# Fitting a nanobody to a helical patch on an FCP1 homology domain

How do you hold on to a protein surface where greasy and polar groups sit side by side? The site in question was a largely helical patch that mixed leucine, isoleucine and proline with lysine, serine and aspartate. A binder has to shield the hydrocarbon from water without leaving the polar groups buried and unpaired.

The target was an FCP1 homology domain-containing protein from Candidatus Curtissbacteria, and the binder was a 117-residue nanobody.

Target sequence: MKALPKNIYIDIDGVILTKGGVPAQHLDKFLTYILSKYSVFWLTSRCHGDSKYTIKYLSQFLLPDSLSLAGKIKPTDFRLDKTEAIDFGKKFFWLDDELFASEVNTLREHDKYDSWIEVNLIKNPHQLIHLINNKLCL

Starting nanobody: EVQLVESGGGLVQPGGSLTLSCAASGFTFSEYGMAWYRQAPGKKRELVAFIRPGGTPIYMDSVKGRFTISRDNAKNSVYLQMNSLRAEDTAVYYCAALDLSTVKFSWGQGTLVTVSS

The two are predicted to dock like this:
């Protein structure tokens, strides 16, 4: 039996917020669930190693209870590629709508391409709840 | 250090009005988000209205059009004007302050609003 993934890395744009700054559907249930089961990290250009920048940005769009949940997500930092901030020594999921070619190559080099979960809230606006039921609960 | 003191609760008939006030001290009021929450007997505490530092309000659907949140940064105060009150609005109402840099809430002791004939 494989160990369950311990880390989730999550982007903001395309995952937490849709285009135009609308909060993703099922956001609070989704954040509540993953925070209860995983170590959750921001993996976004909006963080810069300090969650206060992320929270300040999100405060323009999220309700107070949603911000409280988002405040529990841990910061990361990277210069060029998000893969710089990933702990490849642990099992993880990475939720993002699009990766750079260099990031895909790095995942493949570590045999971790399947750790990326592509999020497309335009095509699948209920995806976050589907992920809980189908991918993240197992 | 953070202190929030609610006032203005009481007994009111259905269709009536009340204004709740919350006096704040111990922090830079103009930089915080301010909220009213309520807790009815046997239920979870729920958001009623939120007002951002810039003064933009947000309301839950159950109170939209009936309640108005406002803030006066010069008086370090936030208000909730409640109109067209219904029996289901009966609850203890809590003032809350949200530090947007730490995402920590500070809470008042609450003020009881009873809507009954």
């Amino acid at each position: 039996m494989k160990a369950l993934p311990k880390n989730i890395y999550i982007d903001i744009d395309g995952v937490i917020l849709t285009k135009g700054g609308v909060p993703a559907q099922h956001l609070d249930k989704f954040l509540t669930y993953i925070l209860s089961k995983y170590s959750v990290f921001w993996l976004t250009s909006r963080c810069h190693g300090d969650s206060k920048y992320t929270i300040k940005y999100l405060s323009q769009f999220l309700l107070p209870d949603s911000l409280s949940l988002a405040g529990k997500i841990k910061p990361t930092d990277f210069r060029l590629d998000k893969t710089e901030a990933i702990d490849f020594g642990k099992k993880f999921f990475w939720l993002d709508d699009e990766l750079f070619a260099s990031e895909v190559n790095t995942l493949r080099e570590h045999d971790k391409y399947d750790s990326w979960i592509e999020v497309n809230l335009i095509k699948n606006p209920h995806q976050l709840i589907h992920l809980i039921n189908n991918k993240l609960c197992l | 250090e953070v202190q929030l003191v609610e006032s203005g609760g009481g007994l009111v008939q259905p269709g009536g009005s009340l204004t709740l006030s919350c006096a704040a001290s111990g922090f830079t009021f103009s930089e915080y988000g301010m909220a009213w929450y309520r807790q009815a007997p046997g239920k979870k505490r729920e958001l009623v209205a939120f007002i951002r530092p810039g003064g933009t309000p947000i309301y839950m659907d159950s109170v939209k059009g009936r309640f108005t949140i406002s803030r006066d940064n010069a008086k370090n105060s936030v208000y909730l004007q409640m109109n067209s009150l219904r029996a289901e609005d009966t609850a203890v109402y809590y003032c809350a302050a949200l530090d947007l840099s730490t995402v920590k809430f500070s809470w008042g002791q609450g003020t009881l609003v009873t809507v009954s004939s």

Every structure and binding verdict here came from computation, with nothing measured. Residues are numbered sequentially along each chain, without an antibody numbering scheme. A script made each candidate by mutating the best design so far, which I will call the template.

## 1. F50L, R52F and S101W

In the binder's CDR2 loop, F50 rested against target P64, and R52 hydrogen-bonded to the backbone of target S59. In CDR3, S101 just grazed target K52. Set against the template, the candidate with F50L, R52F and S101W was predicted to be a far weaker binder.

No reliable bound arrangement emerged, so there were no new contacts to read. Disturbing two CDR2 contacts at once may have been costly, but the three mutations could not be separated.

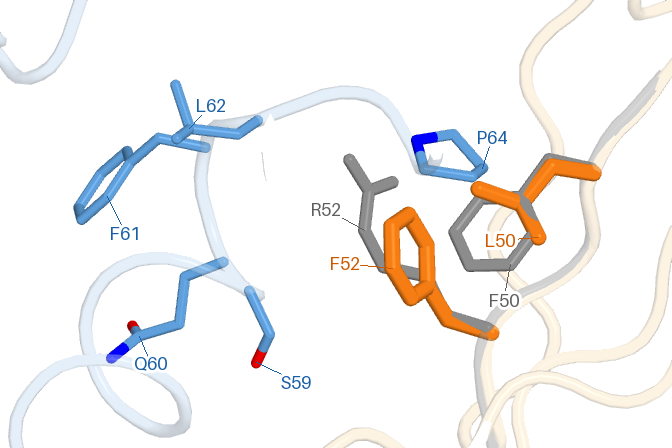
R52F and F50L laid onto the template's pose near target S59, Q60 and P64, with old side chains gray, new ones orange and target residues blue. Each close-up shows one of several predicted models, with close polar atoms joined by dashes; a bond that most other predictions lack is treated as absent in the text.

## 2. R52K, L98F and S101A

This candidate also changed R52 and S101, along with CDR3 residue L98, which leaned on target P64. Together, R52K, L98F and S101A left predicted binding essentially unchanged, and the template stayed.

The new lysine lost the hydrogen bond and only brushed target S59 and Q60, while F98 reached both P64 and L67 on the target. A101 made no lasting contact, and binder L47 came away from P64. The larger ring may have offset those losses.

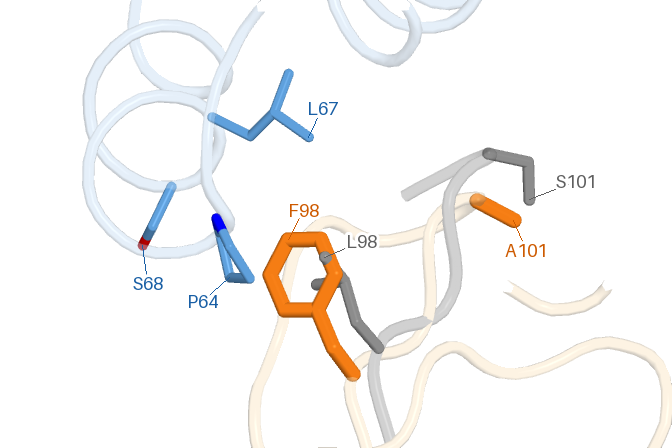
L98F and S101A, with target P64, L67 and S68.

## 3. S101D

Next, binder S101, at the fringe of target K52, became aspartate. Basically, S101D moved predicted binding nowhere, and it was not kept.

You might expect an acid to gain something from a nearby lysine, but D101 only skimmed it, as the serine had. Opposite charges often contribute little while water surrounds them.

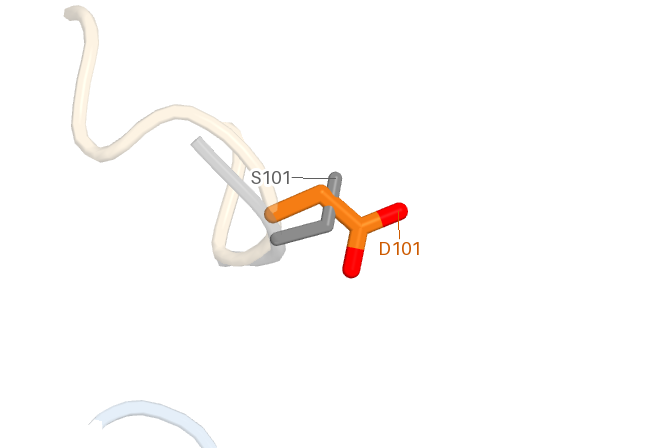
S101D, with no target residue close enough to be drawn.

## 4. K104E

This mutation reversed the charge of binder K104, a CDR3 residue with no persistent target contact. The computed verdict on K104E was neutral, so the template stood.

The glutamate did not engage the target either, which probably explains why the sign of the charge mattered so little.

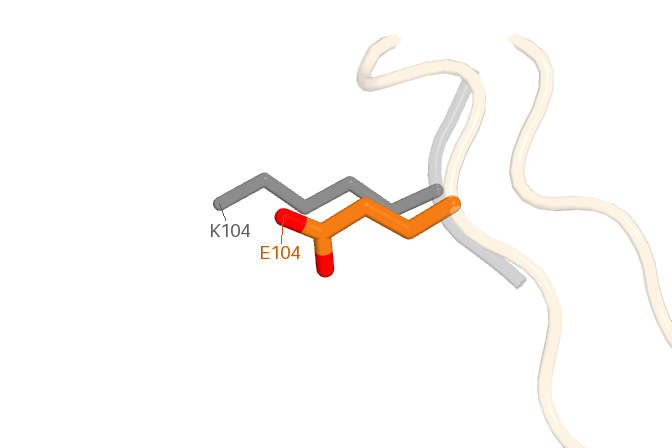
K104E, with no target residue within drawing range.

## 5. Y32H, T56S and S101D

Neither binder Y32 in CDR1 nor T56 in CDR2 had a regular partner on the target, and S101 lightly touched target K52. Taken as a whole, the candidate with Y32H, T56S and S101D was expected to bind more tightly than the template, and it took over that role.

H32 and S56 stayed out of contact, but D101 now pressed against target K52. Since S101D alone had been neutral, the gain presumably involved one or both companions, perhaps through loop shape. The contacts did not settle that.

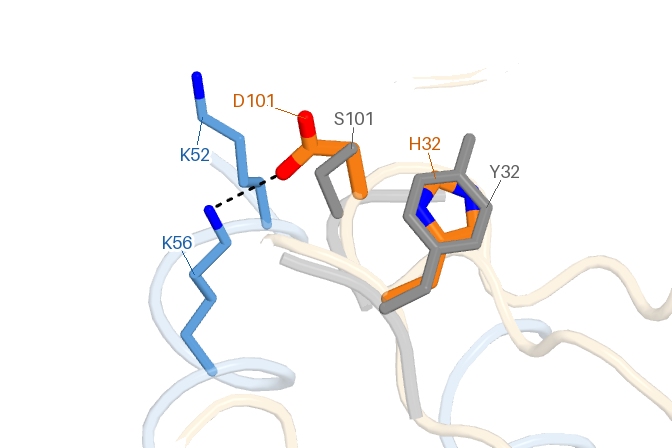
S101D and Y32H, with target K52 and K56.

## 6. F50L, V103R and F105T

Binder F50 and the CDR3 residue F105 both lay against target P64, while V103 nestled among target I55, L67, S68 and G71. With F50L, V103R and F105T, the modelled association was far weaker than in the template.

The candidate could not be placed with confidence. It had lost two aromatic rings and put a long, charged side chain at a largely nonpolar spot, and either change could have hurt.

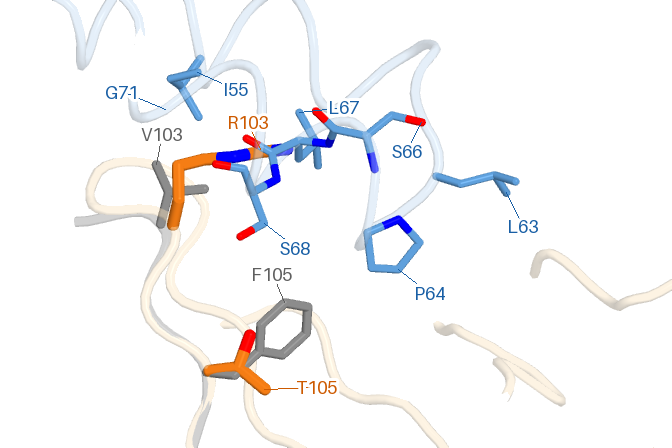
V103R and F105T laid onto the template's pose, near target I55, P64, L67 and S68.

## 7. P57A, V103A and K104E

Here binder V103 shrank where it met target I55, L67, S68 and G71. The other two positions, P57 in CDR2 and K104, had no steady contacts. Compared with the template, the candidate with P57A, V103A and K104E was a stronger predicted binder, and all three mutations were carried forward.

A103 kept hold of target I55 and L67, while A57 and E104 remained unengaged. Binder F105 gained target S68, although R52 lost a hydrogen bond to target Q60 and L98 lost target L67, both contacts of the previous template. A smaller residue at 103 may have let CDR3 settle differently, but no candidate tested it alone.

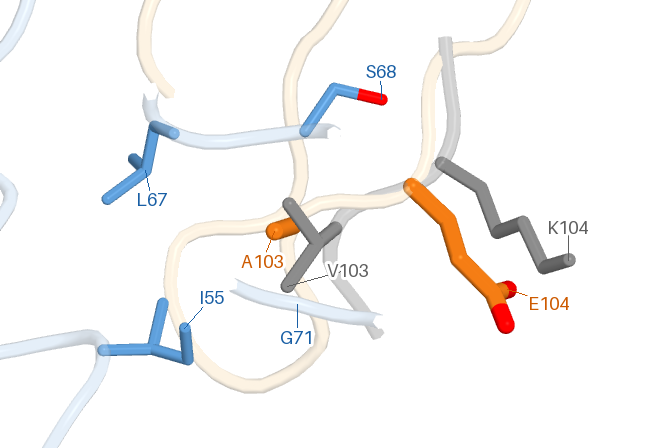
V103A and K104E, with target I55, L67, S68 and G71.

## 8. F50D, R52Q and A103T

In the new template, F50 covered target P64, R52 bonded to the backbone of target S59, and A103 met target I55 and L67. The combination of F50D, R52Q and A103T greatly weakened predicted binding.

There was no trustworthy complex to inspect. A carboxylate is a poor substitute for a phenyl ring beside proline, so F50D is a reasonable suspect, though only one of three.

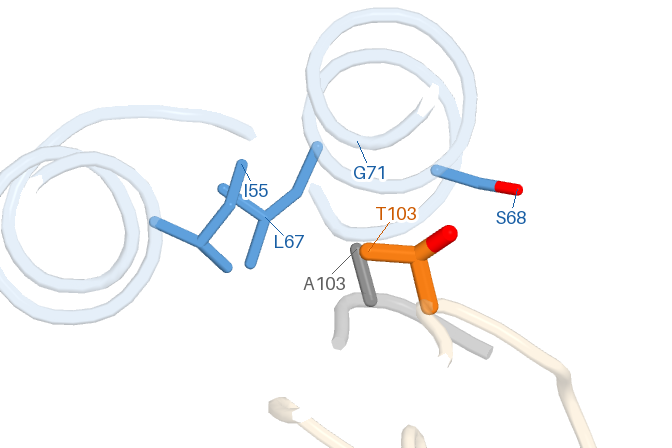
A103T, with target I55, L67, S68 and G71.

## 9. L98R, L100I and T102F

These mutations all fell in CDR3. L98 sat against target P64, L100 skimmed target I55, K56, S59 and L67, and T102 grazed target I55 and G71. In short, L98R, L100I and T102F pushed predicted binding sharply downward.

The binding geometry became uncertain. A charge beside P64 may have been hard to bury, or the new shapes at 100 and 102 may have distorted the loop.

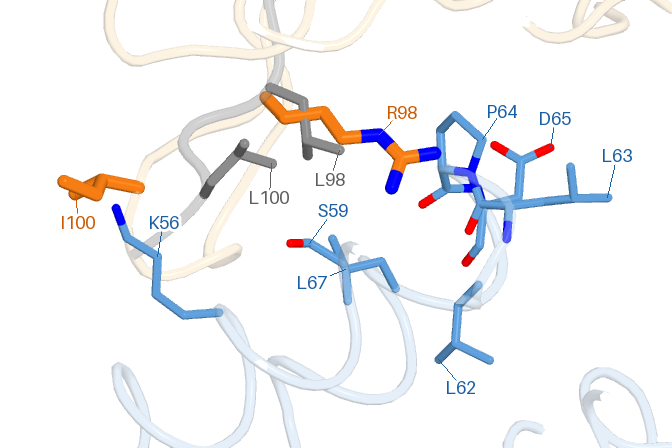
L100I and L98R laid onto the template's pose, near target K56, S59, P64 and L67.

## 10. F50L, I58V and F105S

Binder F50 touched target P64, its CDR2 companion I58 touched target L63, and F105 spanned target P64 and S68. The computed verdict on F50L, I58V and F105S was a heavy loss.

No convincing pose was found. All three side chains had become smaller, so the likely cause was too little nonpolar surface around the proline and its neighbour.

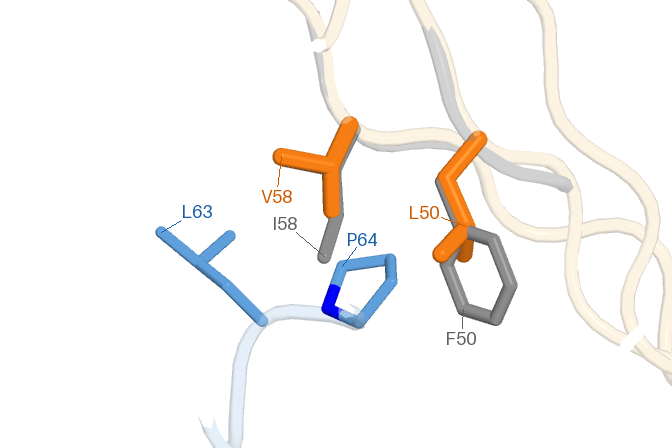
F50L and I58V laid onto the template's pose, beside target L63 and P64.

## 11. F50V

Now a single mutation replaced the ring of binder F50, which faced target P64, with valine. Taken alone, F50V was expected to make the nanobody bind less tightly than the template.

V50 still reached P64, and binder L98 regained target L67. Merely touching the proline therefore seemed insufficient. An aromatic face can lie flat against proline's ring hydrogens, an interaction that a small, branched side chain cannot reproduce.

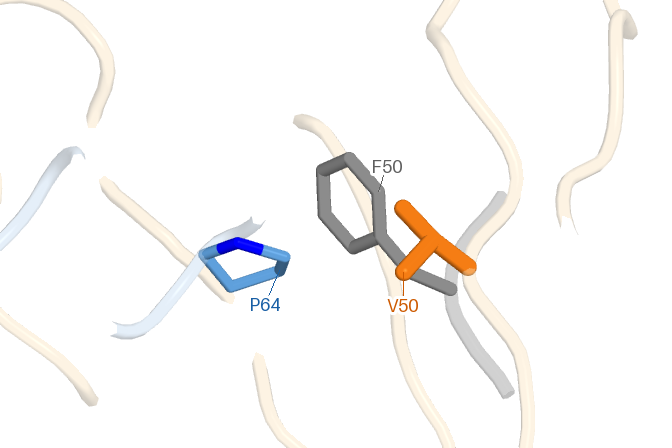
F50V, with target P64.

## 12. F50V, D101E and F105H

In the template, D101 lay against target K52 and formed a salt bridge with target K56. Binder F50 and F105 shared target P64, with F105 also touching target S68. With F50V, D101E and F105H, the predicted grip on the target was much weaker than the template's.

V50 and H105 both kept P64, but the S68 contact disappeared. E101 stayed against target K52 without the salt bridge, while binder R52 gained packing and a backbone hydrogen bond with target Q60. The drop exceeded that of F50V alone, suggesting an added cost from the longer acid, the more polar ring, or both.

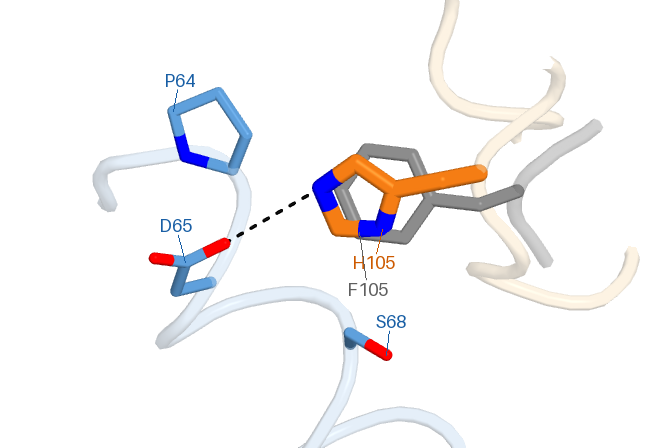
F105H, with target P64, D65 and S68.

## 13. R52Y

Binder R52, which donated a hydrogen bond to the backbone of target S59, became tyrosine. Set against the template, the R52Y candidate was a weaker binder in the prediction.

Y52 still bonded to that backbone, so the contacts did not explain the loss. Given that lysine had been tolerated in candidate 2, this position may prefer a flexible, positively charged side chain.

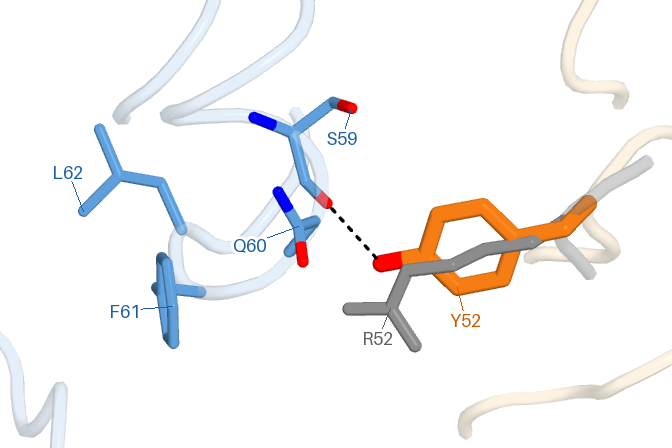
R52Y, with target S59, Q60, F61 and L62.

## 14. L98V, L100G and T102A

Back in CDR3, L98 rested on target P64, while L100 and T102 made only glancing contacts around target I55. Trimming them through L98V, L100G and T102A severely weakened computed binding.

The nanobody had no well-defined position on the target. The mutations removed hydrocarbon, and glycine may also have loosened the loop, making it costlier to order.

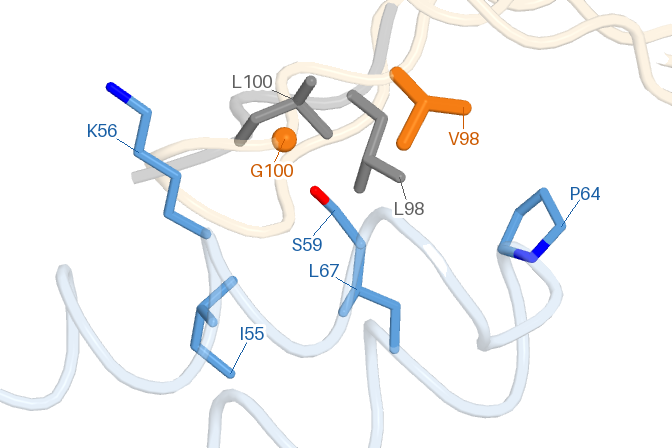
L100G and L98V, with target I55, K56, S59, P64 and L67.

## 15. F105W

What about a larger ring at binder F105, which lay across target P64 and S68? Put simply, F105W drove predicted binding steeply downward.

W105 retained P64 but lost S68. Because this was a lone mutation, we can say that aromatic character was not enough in the model. The bulkier indole probably could not sit as the phenyl ring had.

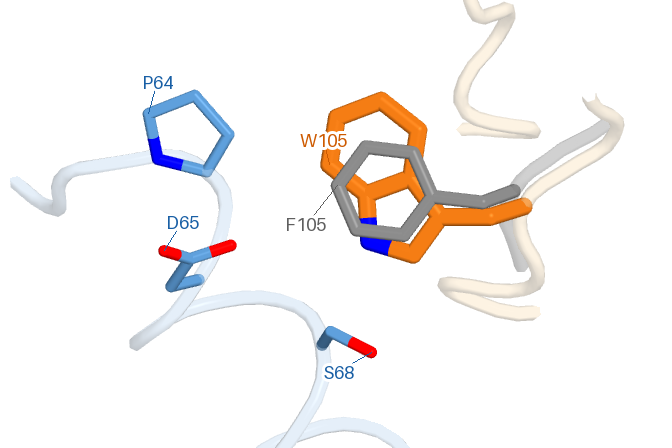
F105W, with target P64, D65 and S68.

## 16. L100F, D101Y and A103N

Binder L100 brushed the target around I55 and S59, D101 engaged target K52 and K56, and A103 was tucked against target I55 and L67. For L100F, D101Y and A103N, the predicted verdict was a large loss.

Without a dependable structure, I can only suggest causes. Tyrosine removed the charge needed for the salt bridge, asparagine brought an amide to a nonpolar spot, and all three mutations added bulk.

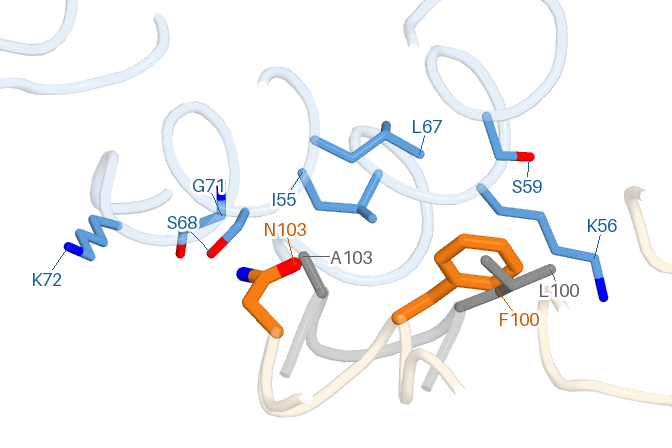
A103N and L100F, with target I55, K56, S59, L67 and S68.

## 17. G33I

Binder G33, in CDR1, had no side chain and no sustained target contact. On its own, G33I was predicted to make the nanobody bind more tightly than the template, and it was kept.

I33 only lightly touched target S59, P64 and L67, but other contacts shifted. Binder F50 gained target L63, and R52 both leaned on target Q60 and bonded to its backbone. Meanwhile, binder I58 lost L63 and A103 lost L67. The isoleucine may have filled spare room and helped to position the CDR2 side chains.

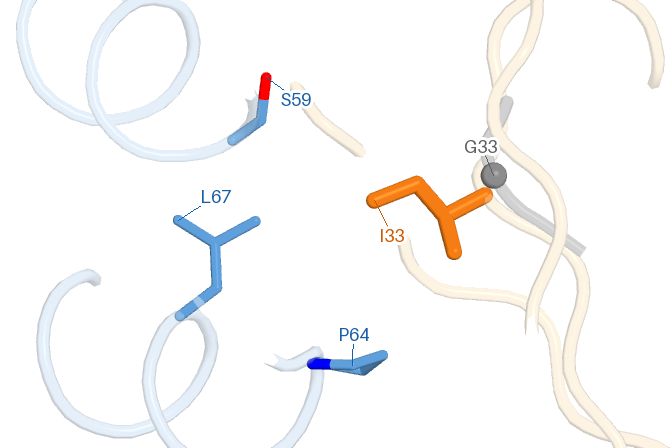
G33I, with target S59, P64 and L67.

## The resulting design

The best design was candidate 17, which carried Y32H, G33I, T56S, P57A, S101D, V103A and K104E. It was predicted to bind far better than the starting nanobody, and its interface was modelled with confidence.

Final sequence: EVQLVESGGGLVQPGGSLTLSCAASGFTFSEHIMAWYRQAPGKKRELVAFIRPGGSAIYMDSVKGRFTISRDNAKNSVYLQMNSLRAEDTAVYYCAALDLDTAEFSWGQGTLVTVSS

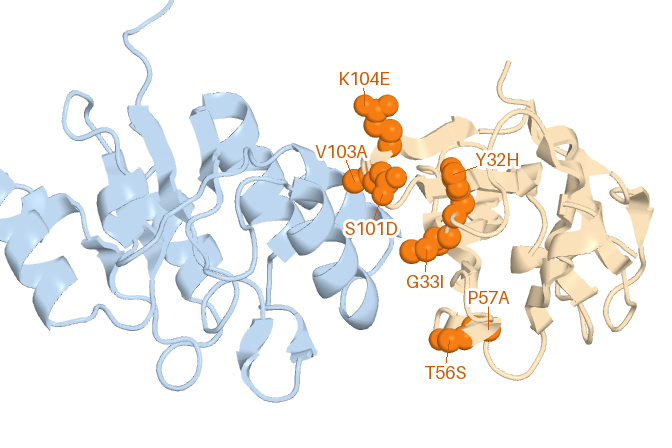
The whole final complex, with the target pale blue, the binder pale orange and the side chains that differ from the start as orange spheres.

## What this target wanted

The predictions favored a nonpolar enclosure around target P64, built from binder L47, F50, L98 and F105. Single mutations supported phenylalanine over valine at 50 and over tryptophan at 105. In the final model, F50 also reached target L63, and F105 reached target D65 and S68. Position 98 appeared to suit a sizeable hydrophobic residue, either leucine or, in one combination, phenylalanine.

Polar contacts bordered that core. Binder R52, preferred over tyrosine, hydrogen-bonded to the backbone of target S59 and Q60. Framework Y37 bonded to target D65, although it, like L47, was never varied. The small binder residue A103 fitted against target I55 and used its own backbone to bond with target S68.

The predictions also favored isoleucine over glycine at binder position 33, whereas alanine at 103 and aspartate at 101 improved the design only as members of groups. They argued against replacing either phenylalanine beside the proline and, less certainly because those mutations came bundled, against stripping down CDR3 or placing charges at binder positions 50, 98 and 103.